Scientist: The target is an archaeal DUF192 domain-containing protein: MAMIQNITKKKHLIKNVKYCNSFISKSLGAMFKRRVDKAYVFPLDFESKYAATIHMMFVFTPLVVLWLNSERVVIDKVLAKPWHVYAPSEPARWVIELPPKHVDHVEIGDYLEFL

The starting design is a 94-residue minibinder: ETYTIEIKIELEKLLLLEDIDDETLKEITEKELKILGAEEVEVEVSVEGGKDIIEIKAIFSDEEAFESLSKVALAGAEDEDEDLRVKVELKVNN

In silico complex, binder last:
Amino acid sequence: MAMIQNITKKKHLIKNVKYCNSFISKSLGAMFKRRVDKAYVFPLDFESKYAATIHMMFVFTPLVVLWLNSERVVIDKVLAKPWHVYAPSEPARWVIELPPKHVDHVEIGDYLEFL
Amino acid sequence: ETYTIEIKIELEKLLLLEDIDDETLKEITEKELKILGAEEVEVEVSVEGGKDIIEIKAIFSDEEAFESLSKVALAGAEDEDEDLRVKVELKVNN
């Protein structure tokens, strides 16, 4: 089980990480839950805006959503609201969903490690 | 064969959905479920006893799509929470 670290800010973000390889929904890991205590990492096969679009349908808590490029640099961040749809401003290779308490722990331009 | 999933969501009024109206919620739910493979979607939103109620009926012909959503919905229904209750019914239609 991988841990997510913010290398740029020299902070450990979260130890409880789940990798989700399903393409069907970018929010499947958090769906139907009132509370989220894990991070969810969604790898994509290539950098894309469209494949990196996420929906918050069936998600009942806000989530911090991060989009990262192939170099694991954060290119976009939102505090996503239940039942809203979000796409990144730039093509992404990774989508990471975090509990809302992490909204101020990561900024655009930060380099993350999560292997 | 077709496959029906019915989901009933009861959400306590302290209220994650306060900044989205019922019609927008219905539209997003219908569109996203169709992207996930649903052929027909019905969504009803109501308020009962101070709780938001969302009732969803979706019909699939794609068994893999149906199974994927069903697994996640059933897992949610097994989690009991004071603020959120999820009930799921699954049917195979001949």

How does it sit?

Colleague: Its strands and both helices cover the target's Phe32, Met57, Phe58, Phe60 and Trp83, while its Asp19 and Asp83 form salt bridges with the target's Lys81 and Arg34, respectively. All structures and changes in binding here are predictions, not measurements.

Scientist: The first mutant has threonine in place of Leu36, isoleucine in place of Leu84 and arginine in place of Val86. Leu36 touches the target's Ile24, Leu84 its Lys33, Arg34 and Phe60, and Val86 its Phe32. Is predicted binding lower or higher?

Colleague: Much lower, with no reliable placement on the target. Arginine may be unwelcome beside the target's Phe32, but the three changes can't be separated.

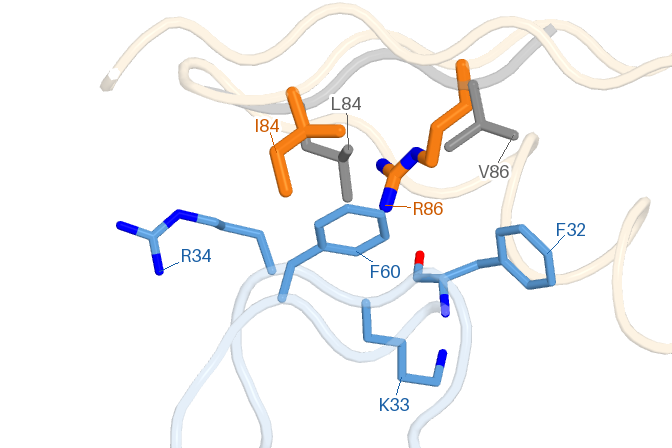
Binder positions 84 (leucine to isoleucine) and 86 (valine to arginine) by target Phe32, Lys33, Arg34 and Phe60, with old side chains gray, new ones orange and target residues blue. Only one of the repeated predictions is pictured each time, with dashes for its possible hydrogen bonds; the text goes by what most predictions agree on, which may be fewer bonds.

Scientist: Take proline in place of Leu17, lysine in place of Ile28 and phenylalanine in place of Leu69. The first two positions touch the target's Trp83, the third its Phe32. What's the predicted effect on binding?

Colleague: Positive, so this becomes the working design. Pro17 meets the target's Pro82 and His84, Lys28 adds its Met57, and Phe69 adds its Phe58. Broader packing may explain the gain, though no single change can claim it.

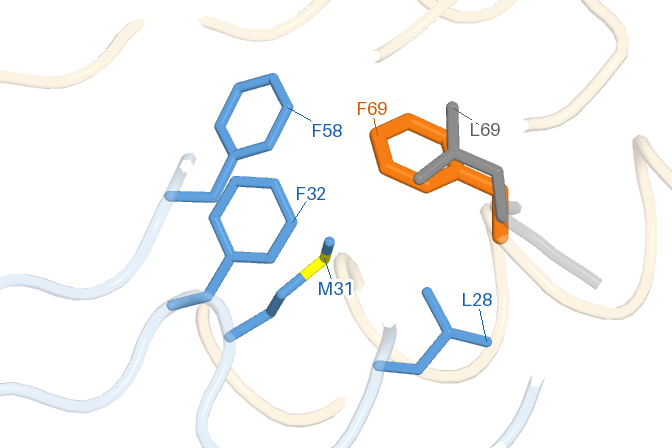
Phenylalanine in place of binder Leu69, with target Leu28, Met31, Phe32 and Phe58.

Scientist: Consider methionine in place of Ile7 and tyrosine in place of Leu33, which rest on the target's Phe32 and Phe58, respectively. Briefly, how does predicted binding change?

Colleague: It erodes severely, and no dependable complex emerges. Either side chain might fit poorly against those rings.

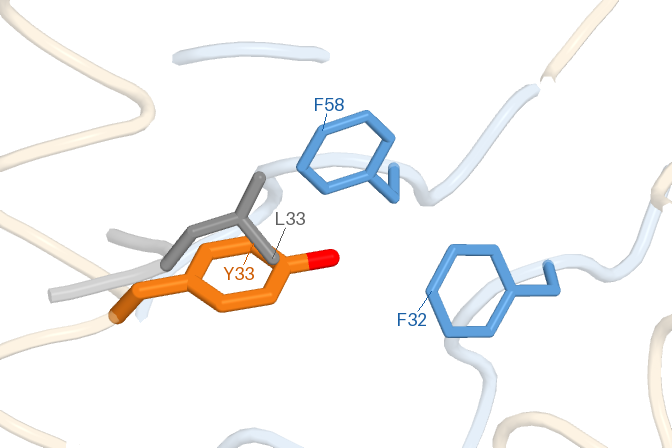
Tyrosine in place of binder Leu33, with target Phe32 and Phe58.

Scientist: Next is valine in place of Lys28, which touches the target's Met57 and Trp83, and isoleucine in place of Thr29, which touches its Phe58 and hydrogen-bonds to Trp83. Should this bind worse than the working design?

Colleague: Yes, it is predicted to. Val28 keeps both partners, but Ile29 only leans on the target's Trp83. Losing the hydroxyl, and with it the hydrogen bond, is a plausible cause.

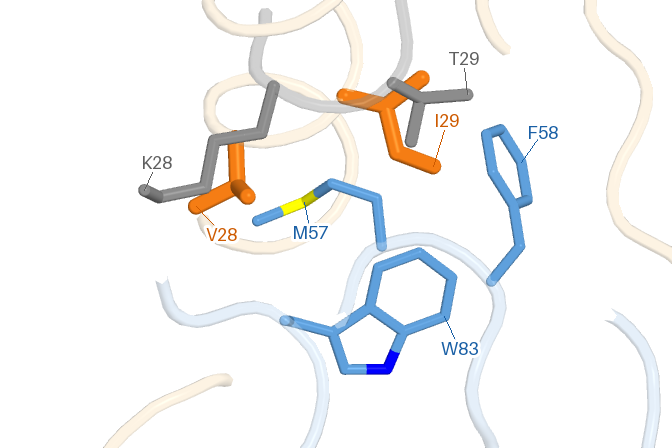
Valine in place of binder Lys28 and isoleucine in place of Thr29, with target Met57, Phe58 and Trp83.

Scientist: Now tyrosine in place of Pro17, leucine in place of Gly76 and glutamate in place of Asp79. Pro17 lies against the target's Pro82 and His84, while Gly76 grazes its Phe32 and Asp79 its Lys33. Does predicted binding rise or fall?

Colleague: It falls sharply, leaving the binder's placement uncertain. All three side chains grow, so crowding is possible.

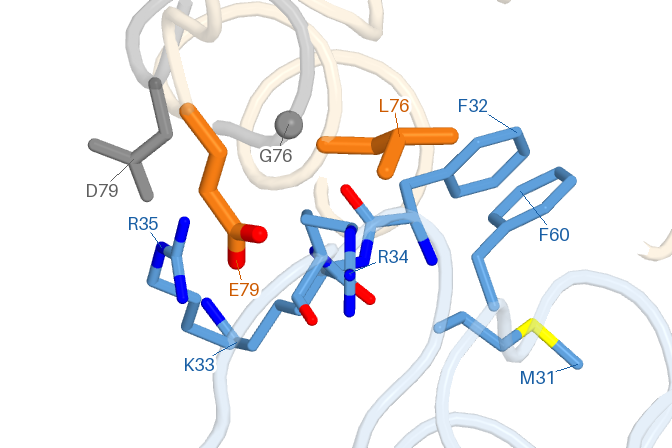
Leucine in place of binder Gly76 and glutamate in place of Asp79, with target Met31, Phe32, Lys33, Arg34, Arg35 and Phe60.

Scientist: Take serine in place of Val72, which touches the target's Met31 and Phe32, and valine in place of Ala73, also on Phe32. What's the computed effect?

Colleague: Neutral, so the working design stands. Ser72 only brushes the target's Ile24, Leu28 and Met31, while Val73 stays on Phe32. A loss and a gain may cancel.

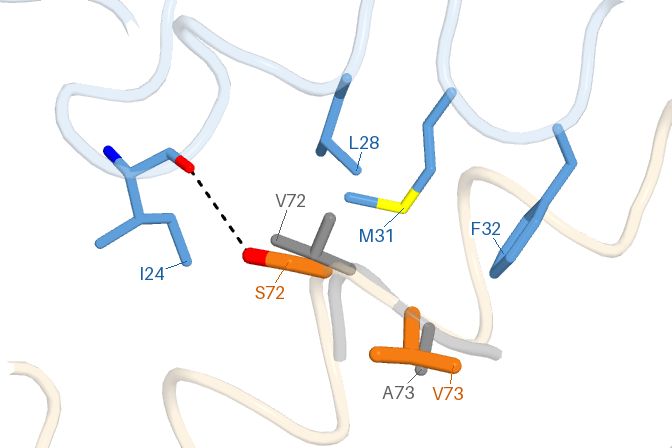
Serine in place of binder Val72 and valine in place of Ala73, with target Ile24, Leu28, Met31 and Phe32.

Scientist: This mutant has methionine in place of both Asp19 and Leu25, and valine in place of Glu32. Asp19 makes polar bonds to the target's Lys81 and His84, Leu25 touches its Trp83, and Glu32 hydrogen-bonds to its His55 and touches Met57. What happens to modelled binding?

Colleague: It weakens. Met25 keeps the target's Trp83, but Met19 finds no lasting partner and Val32 retains only Met57. Removing two carboxylates and their bonds probably contributes.

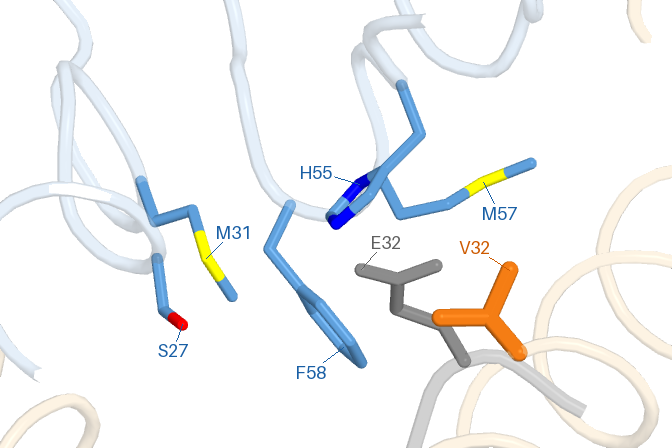
Valine in place of binder Glu32, with target Ser27, Met31, His55, Met57 and Phe58.

Scientist: What about alanine in place of Glu80, which has no stable contact with the target? Would you expect worse binding?

Colleague: No, it should bind better, and it becomes the working design. Ala80 skims the target's Phe32 and Lys33, and the binder's Lys13 gains a backbone hydrogen bond with the target's Arg34. A small, uncharged residue may let this loop settle closer.

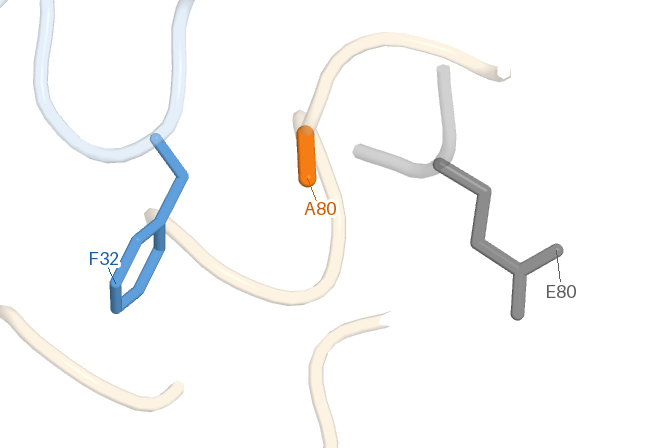
Alanine in place of binder Glu80, with target Phe32.

Scientist: Next, leucine in place of Ile20, which touches the target's Trp83 and His84. Is predicted binding lower or higher?

Colleague: Higher, and the change is carried forward. Leu20 keeps only the target's Trp83, so the contacts don't explain the gain.

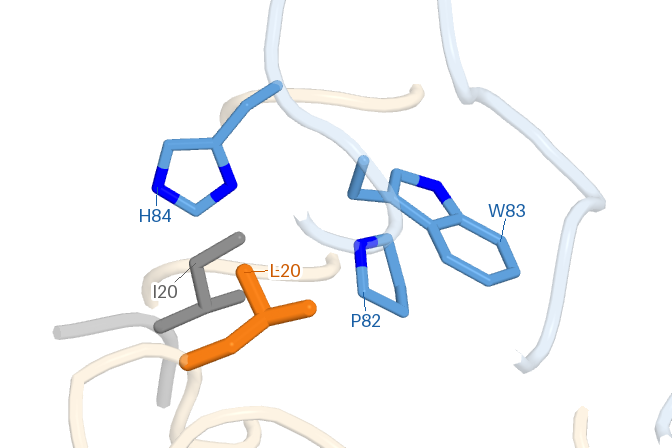
Leucine in place of binder Ile20, with target Pro82, Trp83 and His84.

Scientist: Take serine in place of Val72 alone, where the valine now meets the target's Ser27 and Met31. What's the predicted effect?

Colleague: Negative. Ser72 touches the target's Ile24 instead, and likely offers this greasy patch too little. Val73 may have compensated earlier, though the surrounding design also differed.

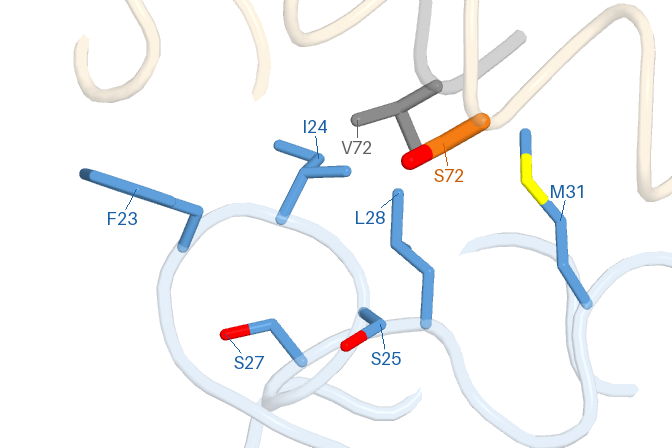
Serine in place of binder Val72, with target Phe23, Ile24, Ser25, Ser27, Leu28 and Met31.

Scientist: How does alanine in place of Gly76, which grazes the target's Leu28, Met31 and Phe32, change computed binding?

Colleague: It erodes it. Ala76 presses on the target's Met31 and Phe32, but the binder's Ala80 loses that phenylalanine and its Leu11 loses the target's Phe60. Even a methyl group may nudge the surfaces apart.

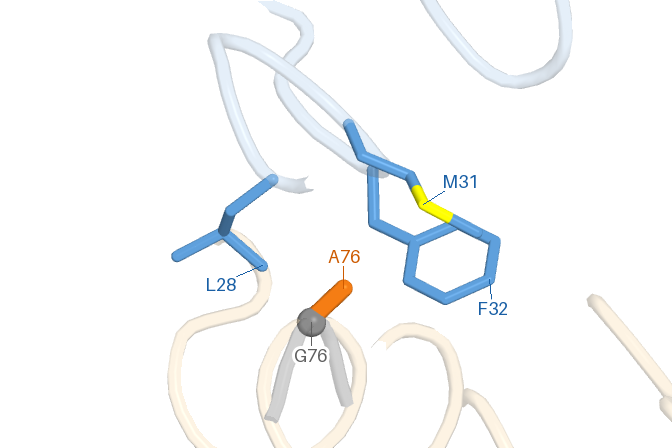
Alanine in place of binder Gly76, with target Leu28, Met31 and Phe32.

Scientist: Leu25 now only brushes the target's Trp83. With isoleucine in its place, should the binder do worse than the working design?

Colleague: Yes, weaker binding is predicted. Ile25 sits more fully against that tryptophan, so the contacts don't account for it. Branching near the backbone may suit this helix less well.

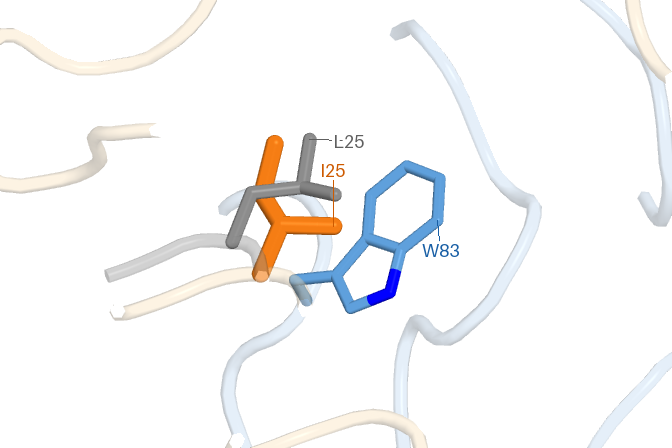
Isoleucine in place of binder Leu25, with target Trp83.

Scientist: Now valine in place of Ile9, tyrosine in place of Leu15 and threonine in place of Glu32. Ile9 touches the target's Phe32, Phe58 and Phe60, Leu15 its Arg34, and Glu32 its His55 and Met57. Does predicted binding go up or down?

Colleague: Far down. Val9 no longer reaches the target's Phe58, Tyr15 has no lasting partner, and Thr32 keeps its neighbours without the hydrogen bond to His55. Any of these losses could matter.

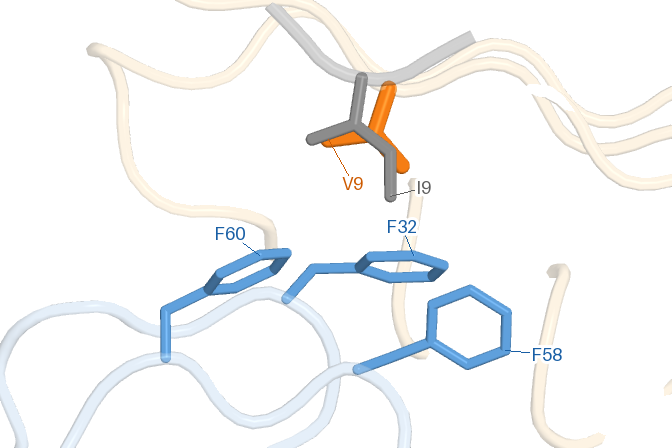
Valine in place of binder Ile9, with target Phe32, Phe58 and Phe60.

Scientist: Consider tryptophan in place of Leu11, which rests on the target's Phe60, and methionine in place of Gly76, which grazes its Leu28, Met31 and Phe32. What's the modelled effect?

Colleague: Strongly negative. Trp11 still meets the target's Phe60, and Met76 lies against its Met31 and Phe32. Excess bulk would fit the other results at position 76, though tryptophan may share the blame.

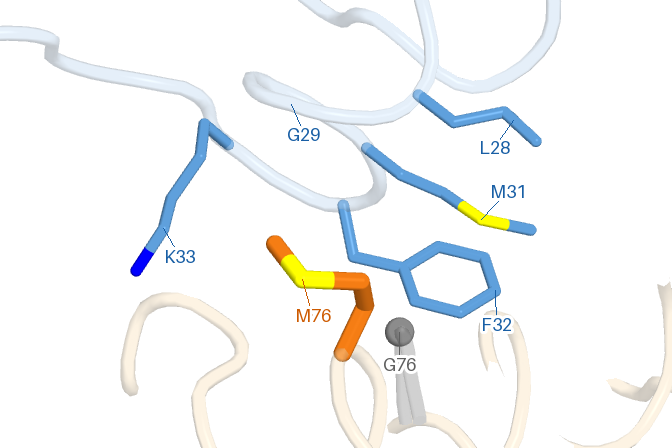
Methionine in place of binder Gly76, with target Leu28, Gly29, Met31, Phe32 and Lys33.

Scientist: Next come leucine in place of Pro17, glutamate in place of Asp19 and glutamate in place of Ala80. Pro17 touches the target's Lys81 and Pro82, Asp19 skims its Lys81 and His84, and Ala80 touches its Phe32. How does predicted binding respond?

Colleague: It drops steeply, and the binder shifts. Glu19 forms a salt bridge with the target's Lys81, but Leu17 and Glu80 hold nothing steadily. Hydrogen bonds from the binder's Asp79 and Asp81 to the target's Lys33 and Phe32 also vanish. Restoring Glu80 probably contributes, since removing it helped.

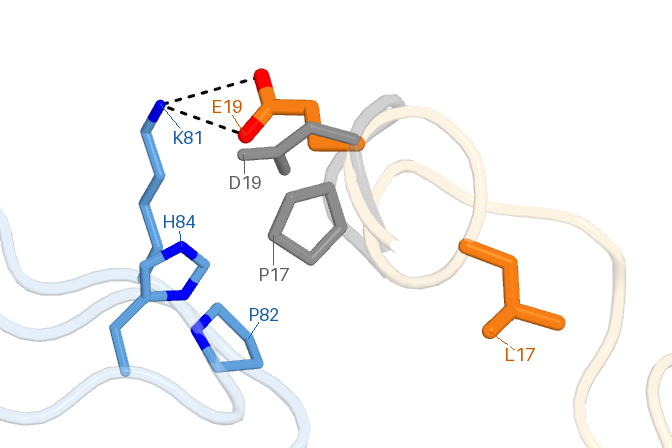
Leucine in place of binder Pro17 and glutamate in place of Asp19, with target Lys81, Pro82 and His84.

Scientist: Take tryptophan in place of Leu15, isoleucine in place of Val72 and tyrosine in place of Ala80. Leu15 touches the target's Arg34, Val72 its Ser27 and Met31, and Ala80 its Phe32. Should this bind worse than the working design?

Colleague: Yes, far worse by prediction. Trp15 adds the target's Phe60, and Ile72 meets its Ile24, Met31 and Phe32. But Tyr80 finds no stable contact, and the same two hydrogen bonds disappear, suggesting that the loop tolerates bulk poorly.

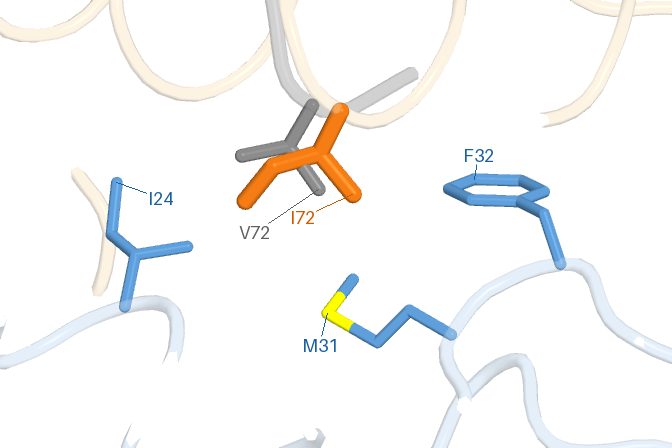
Isoleucine in place of binder Val72, with target Ile24, Met31 and Phe32.

Scientist: With lysine in place of Leu11, which rests on the target's Phe60, is computed binding lower or higher?

Colleague: Much lower. Lys11 leaves the target's Phe60 and sits close to its Arg34, probably trading hydrophobic packing for repulsion between positive charges.

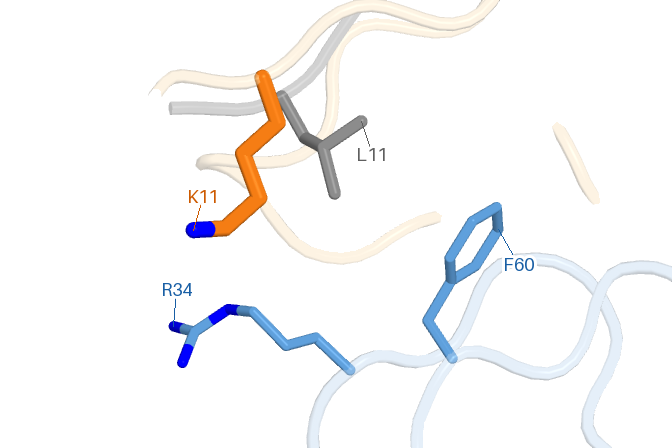
Lysine in place of binder Leu11, with target Arg34 and Phe60.

Scientist: Consider tyrosine in place of Phe69, which touches the target's Phe58, and valine in place of Ala73, which grazes its Met31 and Phe32. What's the predicted effect?

Colleague: Positive, so both changes stay. Tyr69 lightly touches the target's Met31, Met57 and Phe58, Val73 keeps the same faint contacts, and the binder's Ile7 gains the target's Phe58. Subtle repacking is possible, but the contacts offer no clear explanation.

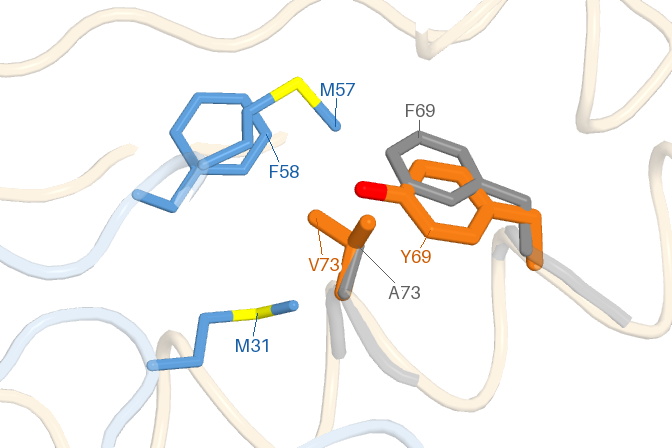
Tyrosine in place of binder Phe69 and valine in place of Ala73, with target Met31, Met57 and Phe58.

Scientist: Which design is best overall?

Colleague: That one, carrying Pro17, Leu20, Lys28, Tyr69, Val73 and Ala80. It has a confidently modelled interface and is predicted to bind far better than the start. Its sequence is: ETYTIEIKIELEKLLLPEDLDDETLKEKTEKELKILGAEEVEVEVSVEGGKDIIEIKAIFSDEEAFESYSKVVLAGAEDADEDLRVKVELKVNN

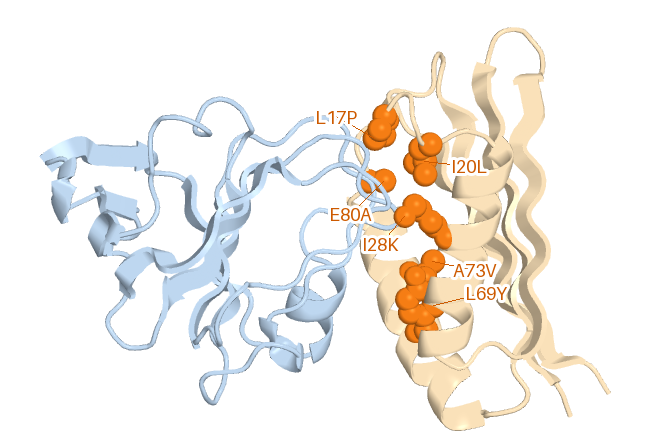
The final complex, with the target pale blue, the binder pale orange and side chains that differ from the start as orange spheres.

Scientist: So what does this target want from a binder?

Colleague: The predictions favor medium-sized hydrophobic side chains at binder positions 7, 9, 11, 33, 84 and 86, around the target's Phe32, Met57, Phe58 and Phe60. They favor leucines at binder positions 20 and 25 beside the target's Trp83, and valine at 72 against its Met31.

The best model also has polar anchors, though none is tested alone. Binder Thr29 and Glu32 hydrogen-bond to the target's Trp83 and His55, while binder aspartates 19, 79, 81 and 83 pair with the target's Lys81, Lys33, Arg34 and Arg35.

Near the target's Phe32, small residues fare best, with glycine at binder position 76 and alanine at 80. The predictions argue against bulk at either, and against a positive charge at binder position 11, beside the target's Arg34.